# Side-chain swaps in a minibinder against an antibiotic biosynthesis monooxygenase

An isoleucine stands out at this site, a hydrophobic side chain on a loop otherwise rich in charged residues. It belongs to the target, an antibiotic biosynthesis monooxygenase from Thermodesulfobacteriota. All structures and binding effects described here are computed, and none is measured.

Target sequence: MIAREWKCLCPARHRDGFLLHLERTGVREARETKGYKGHLVLERLEDNGLGPGSGSVEIGLTTFWDSWEAVRAFAGEDMHRAVLYPGDERYEIIPDKHVRHYAVLGQDRT

Starting binder, 73 residues: ELSPEELEEFLERREYLYETQSRLQDEFYERYGEPGEELEELLEDPDFREFREEQREFYERYEPYYDYYLPDQ

Backbone model:
């Protein structure tokens, strides 16, 4: 199983709106792609200070896939490029434009 | 409330700032070349820091108007 990790910096005033937008775009499309195995939407708990002051939050979307073929079906041929959506600019995010992939070696949920 | 001319200027400047952000990120990535780490490195780049100040000034000036003219869709 492959974990595909993406993150962005989001102005705090846009946090709730952006989280809804992310559900309608990246999460929905991932969920609809063959080989999708789940996702996590994450907010960084440490100081949130990637920008000046505490006016922004770091938001992450980690998606899980059963194969590289599934990742390619979602992200296209340039699989390390982030999938960004029309309307993202409305929330004034600063996204990573590229992502990392990890092999999932262990998983335990309670 | 913004006049029609002020609203057009607001929307044009907002688009300009977003497009400039995207261009600076592309230029930075070409130099840095590390997927998934570029955000933290970008925020330390002097040119991007200078751009962030311009962006912050725009947000502070237009904050009262954002939700009025750019409602969630």

The isoleucine is target I94. Binder helix 1 follows the target from E89 to H98, the next loop reaches target R100, helix 2 meets target L9 and L50, and helix 3 faces target I94, R13 and E92. Each round alters the parent, meaning the best design so far. Residues are the binder's unless labelled as the target's.

Round 1. Computationally, the binder carrying E1->M, E40->R and R56->S binds better than the starting design. Position 1 stays off the interface. In helix 2, E40 only grazes the target, whereas R40 rests against target L50, despite the nearby positive charge of target R44. In helix 3, S56 replaces an unengaged arginine and hydrogen-bonds to target R13 and E92. A small polar group plausibly suits that charged pair, though no swap is tested alone. All three enter the parent.

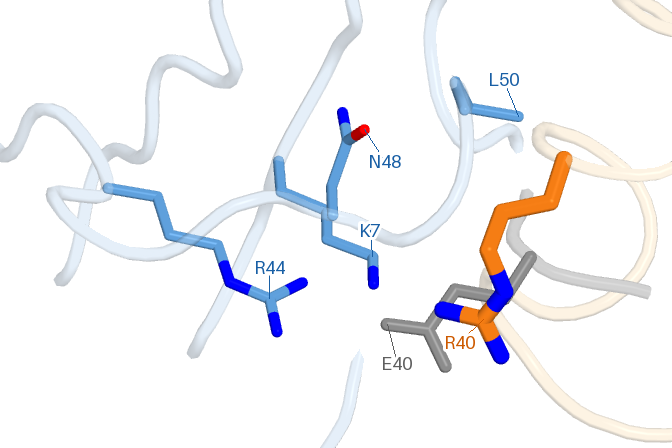
E40->R near target K7, R44, N48 and L50, with the old side chain gray, the new one orange and target residues blue. Throughout, dashed lines are the polar contacts of just the one model drawn; the description keeps to bonds found in a majority of the models.

Round 2. With E34->S, L39->M and R40->E, interaction with the target is predicted to be disfavoured. Loop residue 34 loses a faint contact with target R100, M39 in helix 2 reaches target C8 and I94, and E40 forms a salt bridge with target R44 while approaching the negative target E58. Elsewhere, Q25, Y29 and P35 lose packing against target K97 and H98, which may outweigh the new bridge. The parent stays.

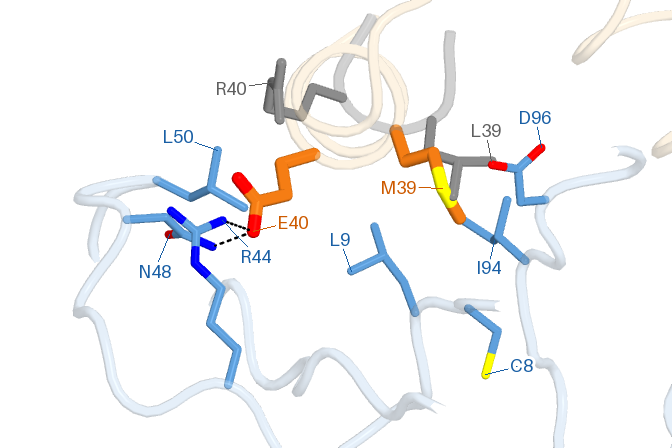
L39->M and R40->E among target C8, L9, R44, N48, L50, I94 and D96.

Round 3. With Y18->I introduced, the modelled affinity rises. The helix 1 tyrosine only brushes target E89, while isoleucine settles against it. E44 also gains contact with target P52, and Q55 with target E92. Glutamate has a hydrocarbon stem beneath its charge, and a compact branched side chain may fit there better than a long ring. I18 is carried forward.

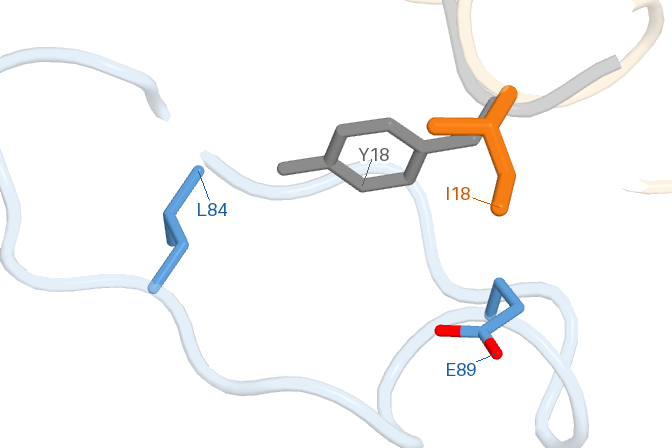
Y18->I beside target L84 and E89.

Round 4. The predicted affinity for P35->H, G36->H and S56->K is essentially unaltered. The loop histidines give up backbone hydrogen bonds to target R100 and D96, along with the proline's packing. K56 trades a hydrogen bond to target R13 for packing beside that like charge. New contacts, from L39 to target K7 and Q73 to target P86, may compensate. The swaps are not kept.

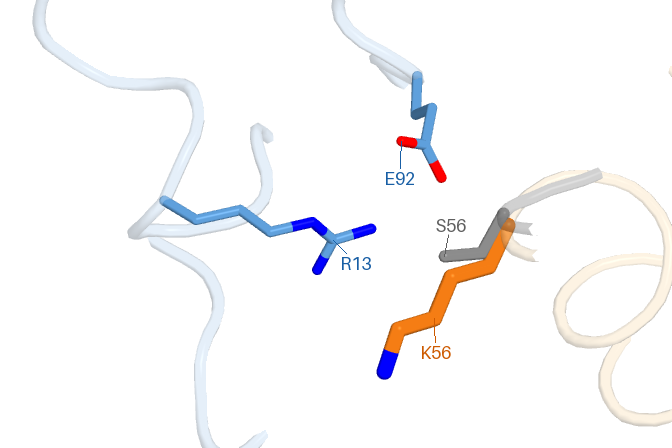
S56->K with target R13 and E92.

Round 5. Introducing F48->K sharply decreases the computed affinity. The helix 3 phenylalanine lies against target I94, whereas lysine finds no lasting partner, and R52 and Q55 lose contacts with target E92. L42 now reaches the isoleucine, but a flexible, charged side chain at 48 appears a poor substitute for a hydrophobic ring. The parent keeps F48.

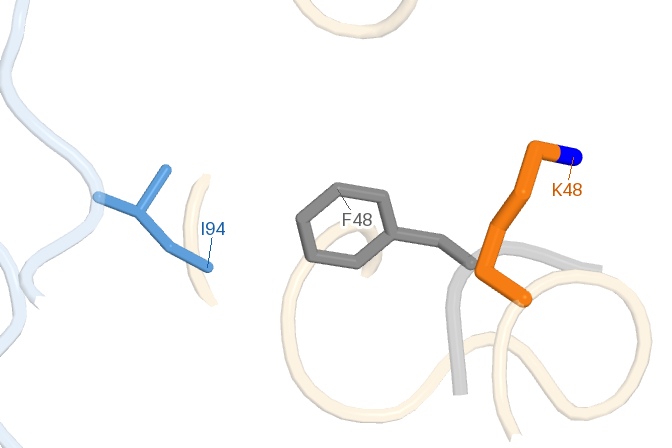
F48->K and target I94.

Round 6. The binder carrying R52->L, Y59->E and D67->Y is computed to bind far less well than the parent. All three sit in helix 3. L52 loses the hydrogen bond to the backbone of target E92 and most contact with target I94. E59 exchanges the ring's contacts with target E89 and R90 for a salt bridge to target R13, putting a negative charge beside target E92. Y67 loses the salt bridge to target R90. The binder also moves on the target, so the cost is hard to apportion. None is retained.

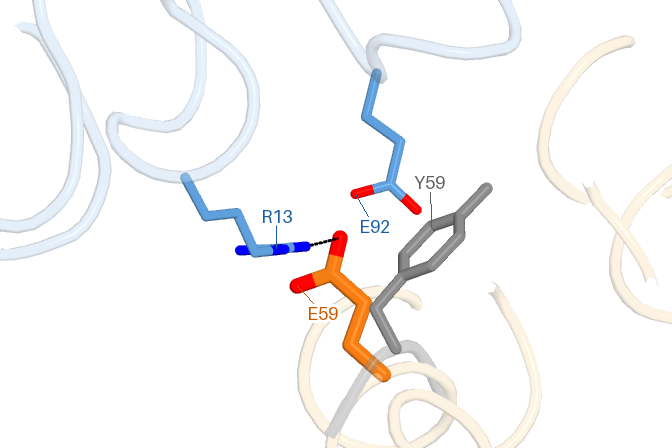
Y59->E near target R13 and E92, with the old binder superposed on the new pose.

Round 7. Under Y66->F and D67->A, binding is expected to be disfavoured. Near the end of helix 3, F66 still leans on target R90 but lacks the hydroxyl that bonds to target E89. A67 cannot form the aspartate's salt bridge and only skims target R90. Either polar loss could matter, and the parent is unchanged.

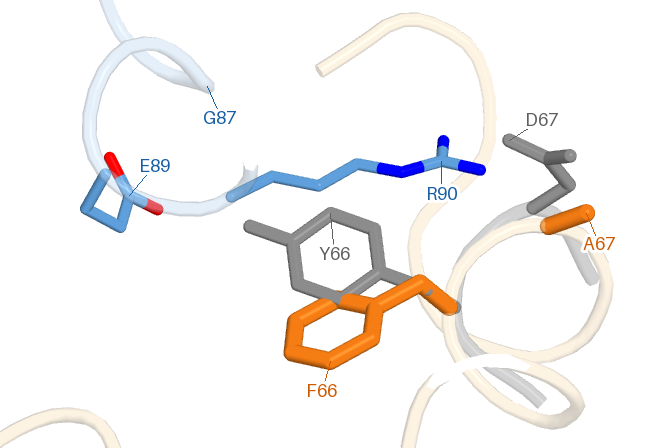
Y66->F and D67->A beside target G87, E89 and R90.

Round 8. With R14->Y and Y66->D in place, predicted affinity falls steeply. In helix 1, the salt bridge from R14 to target E89 gives way to a glancing contact. D66 gains a salt bridge to target R90 but drops the tyrosine's hydrogen bond to target E89. That glutamate thus loses two polar partners at once, a plausible cause of the decline. Both swaps are discarded.

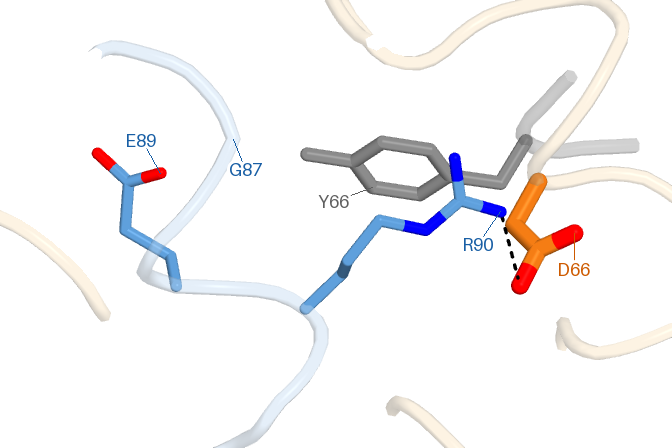
Y66->D with target G87, E89 and R90.

Round 9. For D26->E, P35->Y and Y66->W, the modelled affinity is about the same. E26 in helix 1 preserves the salt bridge to target K97, while Y35 lets go of target H98 and R100. W66 lies across target E89 and R90 without the tyrosine's hydrogen bond. This suggests the bond is dispensable when a large ring covers both residues, although a new contact from Q73 to target P86 may help. The parent stands.

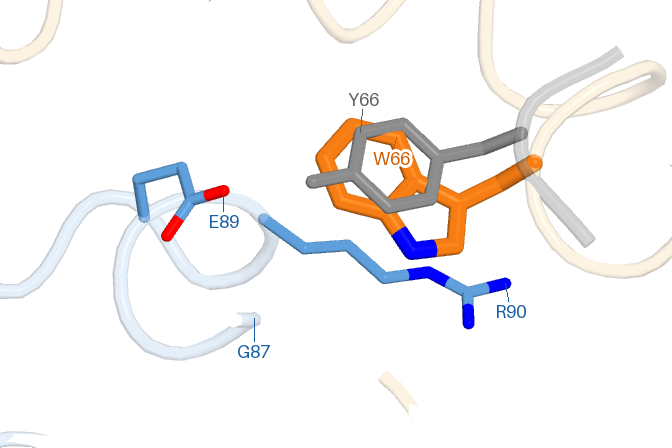
Y66->W next to target G87, E89 and R90.

Round 10. Introducing Q21->M, R40->E and D67->F greatly decreases the expected affinity. M21 in helix 1 touches target I94 but cannot reproduce glutamine's hydrogen bond to the backbone of target I93. E40 removes the like-charge pairing with target R44 and meets target G49. F67 gives up the salt bridge to target R90 and merely grazes target Y91. The new contacts apparently do not repay the lost polar ones, and the swaps are dropped.

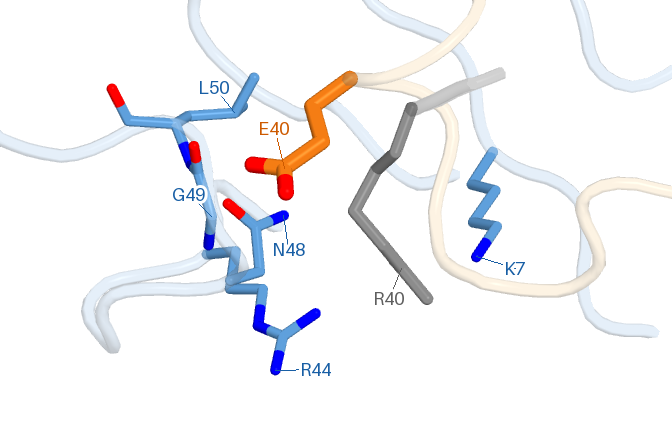
R40->E among target K7, R44, N48, G49 and L50.

Round 11. Computationally, the binder carrying D26->S, R52->M and Y66->R compares very unfavourably with the parent. In the parent, D26 pairs with target K97, R52 holds target E92 and I94, and Y66 engages target E89 and R90. The variant cannot be placed reliably on the target, so there are no new contacts to interpret. Disturbing these separate patches together may simply be too much. The parent remains.

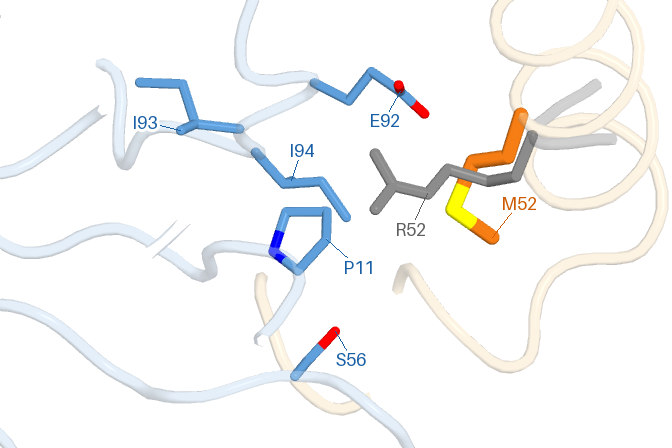
R52->M with target P11, S56, E92, I93 and I94.

Round 12. With E44->Q and R52->D, the interaction is predicted to be strongly disfavoured. Q44 in helix 2 loses touch with target P52. D52 neither bonds to the backbone of target E92 nor reaches target I94, and it brings a negative charge close to that glutamate. As in rounds 6 and 11, losing the arginine's length and hydrogen-bond donors is a likely cause, though not an isolated one. Neither swap is kept.

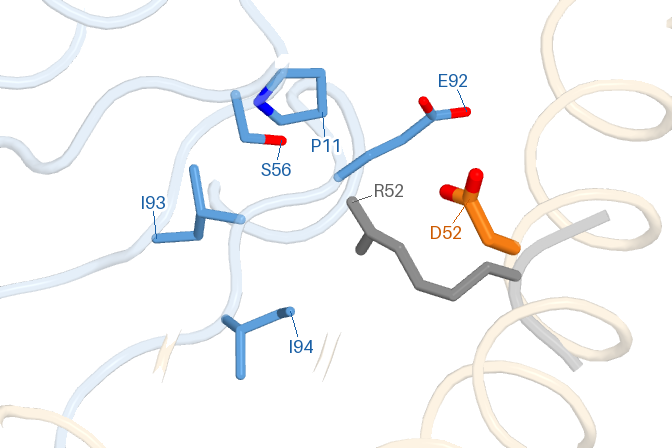
R52->D with target P11, S56, E92, I93 and I94.

Round 13. With F48->S introduced, computed affinity drops a long way. Serine loses the ring's contact with target I94, and new contacts elsewhere, with target K7 and E92, do not make up for it. Because a small neutral residue fails as lysine does, the missing hydrophobic cover seems a better explanation than charge alone. F48 stays.

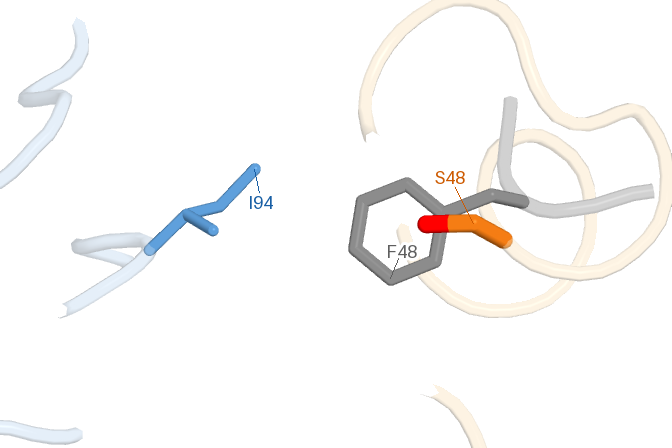
F48->S and target I94.

Round 14. Predicted affinity for F48->M, Y66->E and D67->Y is severely compromised. Methionine does keep contact with target I94. E66 forms a salt bridge to target R90 as position 67 loses its own, and the hydrogen bond to target E89 disappears. The binder also settles differently, losing contacts with target D96 and H98, so methionine itself cannot be judged. The parent is retained.

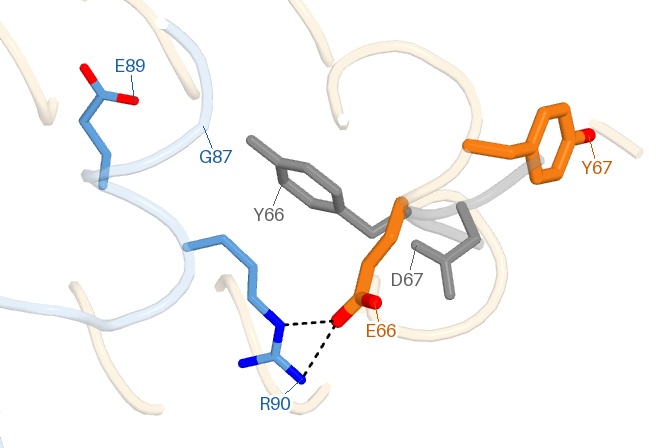
Y66->E and D67->Y beside target G87, E89 and R90.

Round 15. Introducing E63->G and P64->D increases the modelled affinity. In helix 3, position 63 only skims target R90 and position 64 has no lasting partner, both before and after, so their own contacts do not explain the gain. Y66 adds packing against target E89, and Q73 reaches target P86, while E44 leaves target P52. Perhaps replacing a helical proline and its neighbour lets the end of the chain sit more comfortably. Both swaps join the parent.

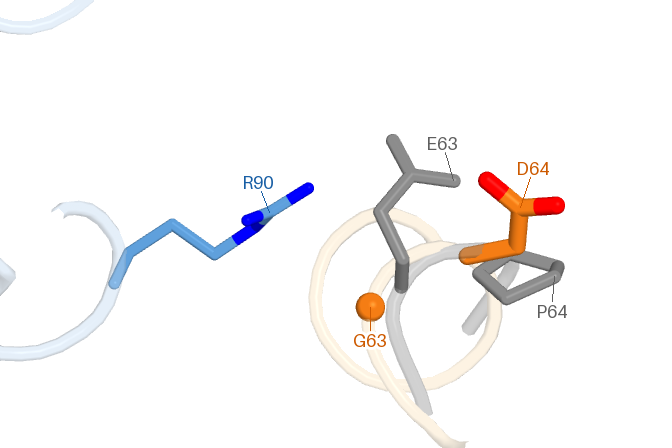
E63->G and P64->D with target R90.

Round 16. The binder carrying P35->A and Q55->R is predicted to bind comparably to the parent. A35 loses the proline's contacts with target H98, V99 and R100. In helix 3, R55 stays against target E92 and adds hydrogen bonds to the backbone of target E92 and I93. Gains and losses may cancel, and the swaps are not adopted.

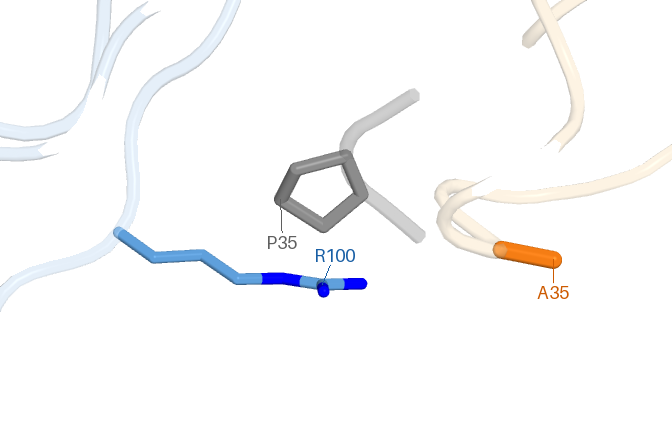
P35->A near target R100, with the old binder superposed on the new pose.

The best design is the one from round 15, carrying E1->M, Y18->I, E40->R, R56->S, E63->G and P64->D. It is predicted to bind far better than the starting binder, and its interface is modelled with confidence.

Final sequence: MLSPEELEEFLERREYLIETQSRLQDEFYERYGEPGEELRELLEDPDFREFREEQSEFYERYGDYYDYYLPDQ

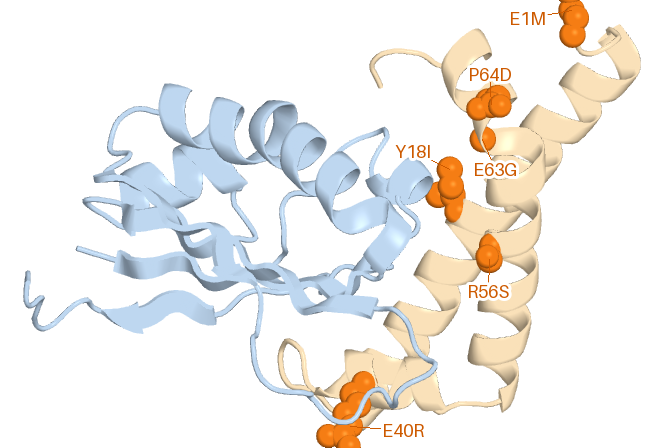
The whole final complex, with the target pale blue, the binder pale orange and the side chains that differ from the start as orange spheres.

The predictions favour a binder that covers target I94 with hydrophobic surface and gives polar partners to the loop around it. The clearest evidence, from single swaps, supports phenylalanine at 48 and a compact hydrophobic residue, isoleucine, at 18 against target E89. Combined swaps point less directly to arginine at 52 and glutamine at 21 for the target backbone at E92 and I93, arginine at 14 for target E89, aspartate at 67 for target R90, and aromatic rings at 59 and 66, with tyrosine or perhaps tryptophan at the latter. R40, S56, G63 and D64 are favoured as parts of groups, while loop position 35 appears tolerant. The predictions argue against polar or charged residues at 48, acids at 52, 59 or 66, and trading established hydrogen bonds and salt bridges for hydrophobic bulk. A new salt bridge is no assurance of better predicted binding when other contacts are lost with it.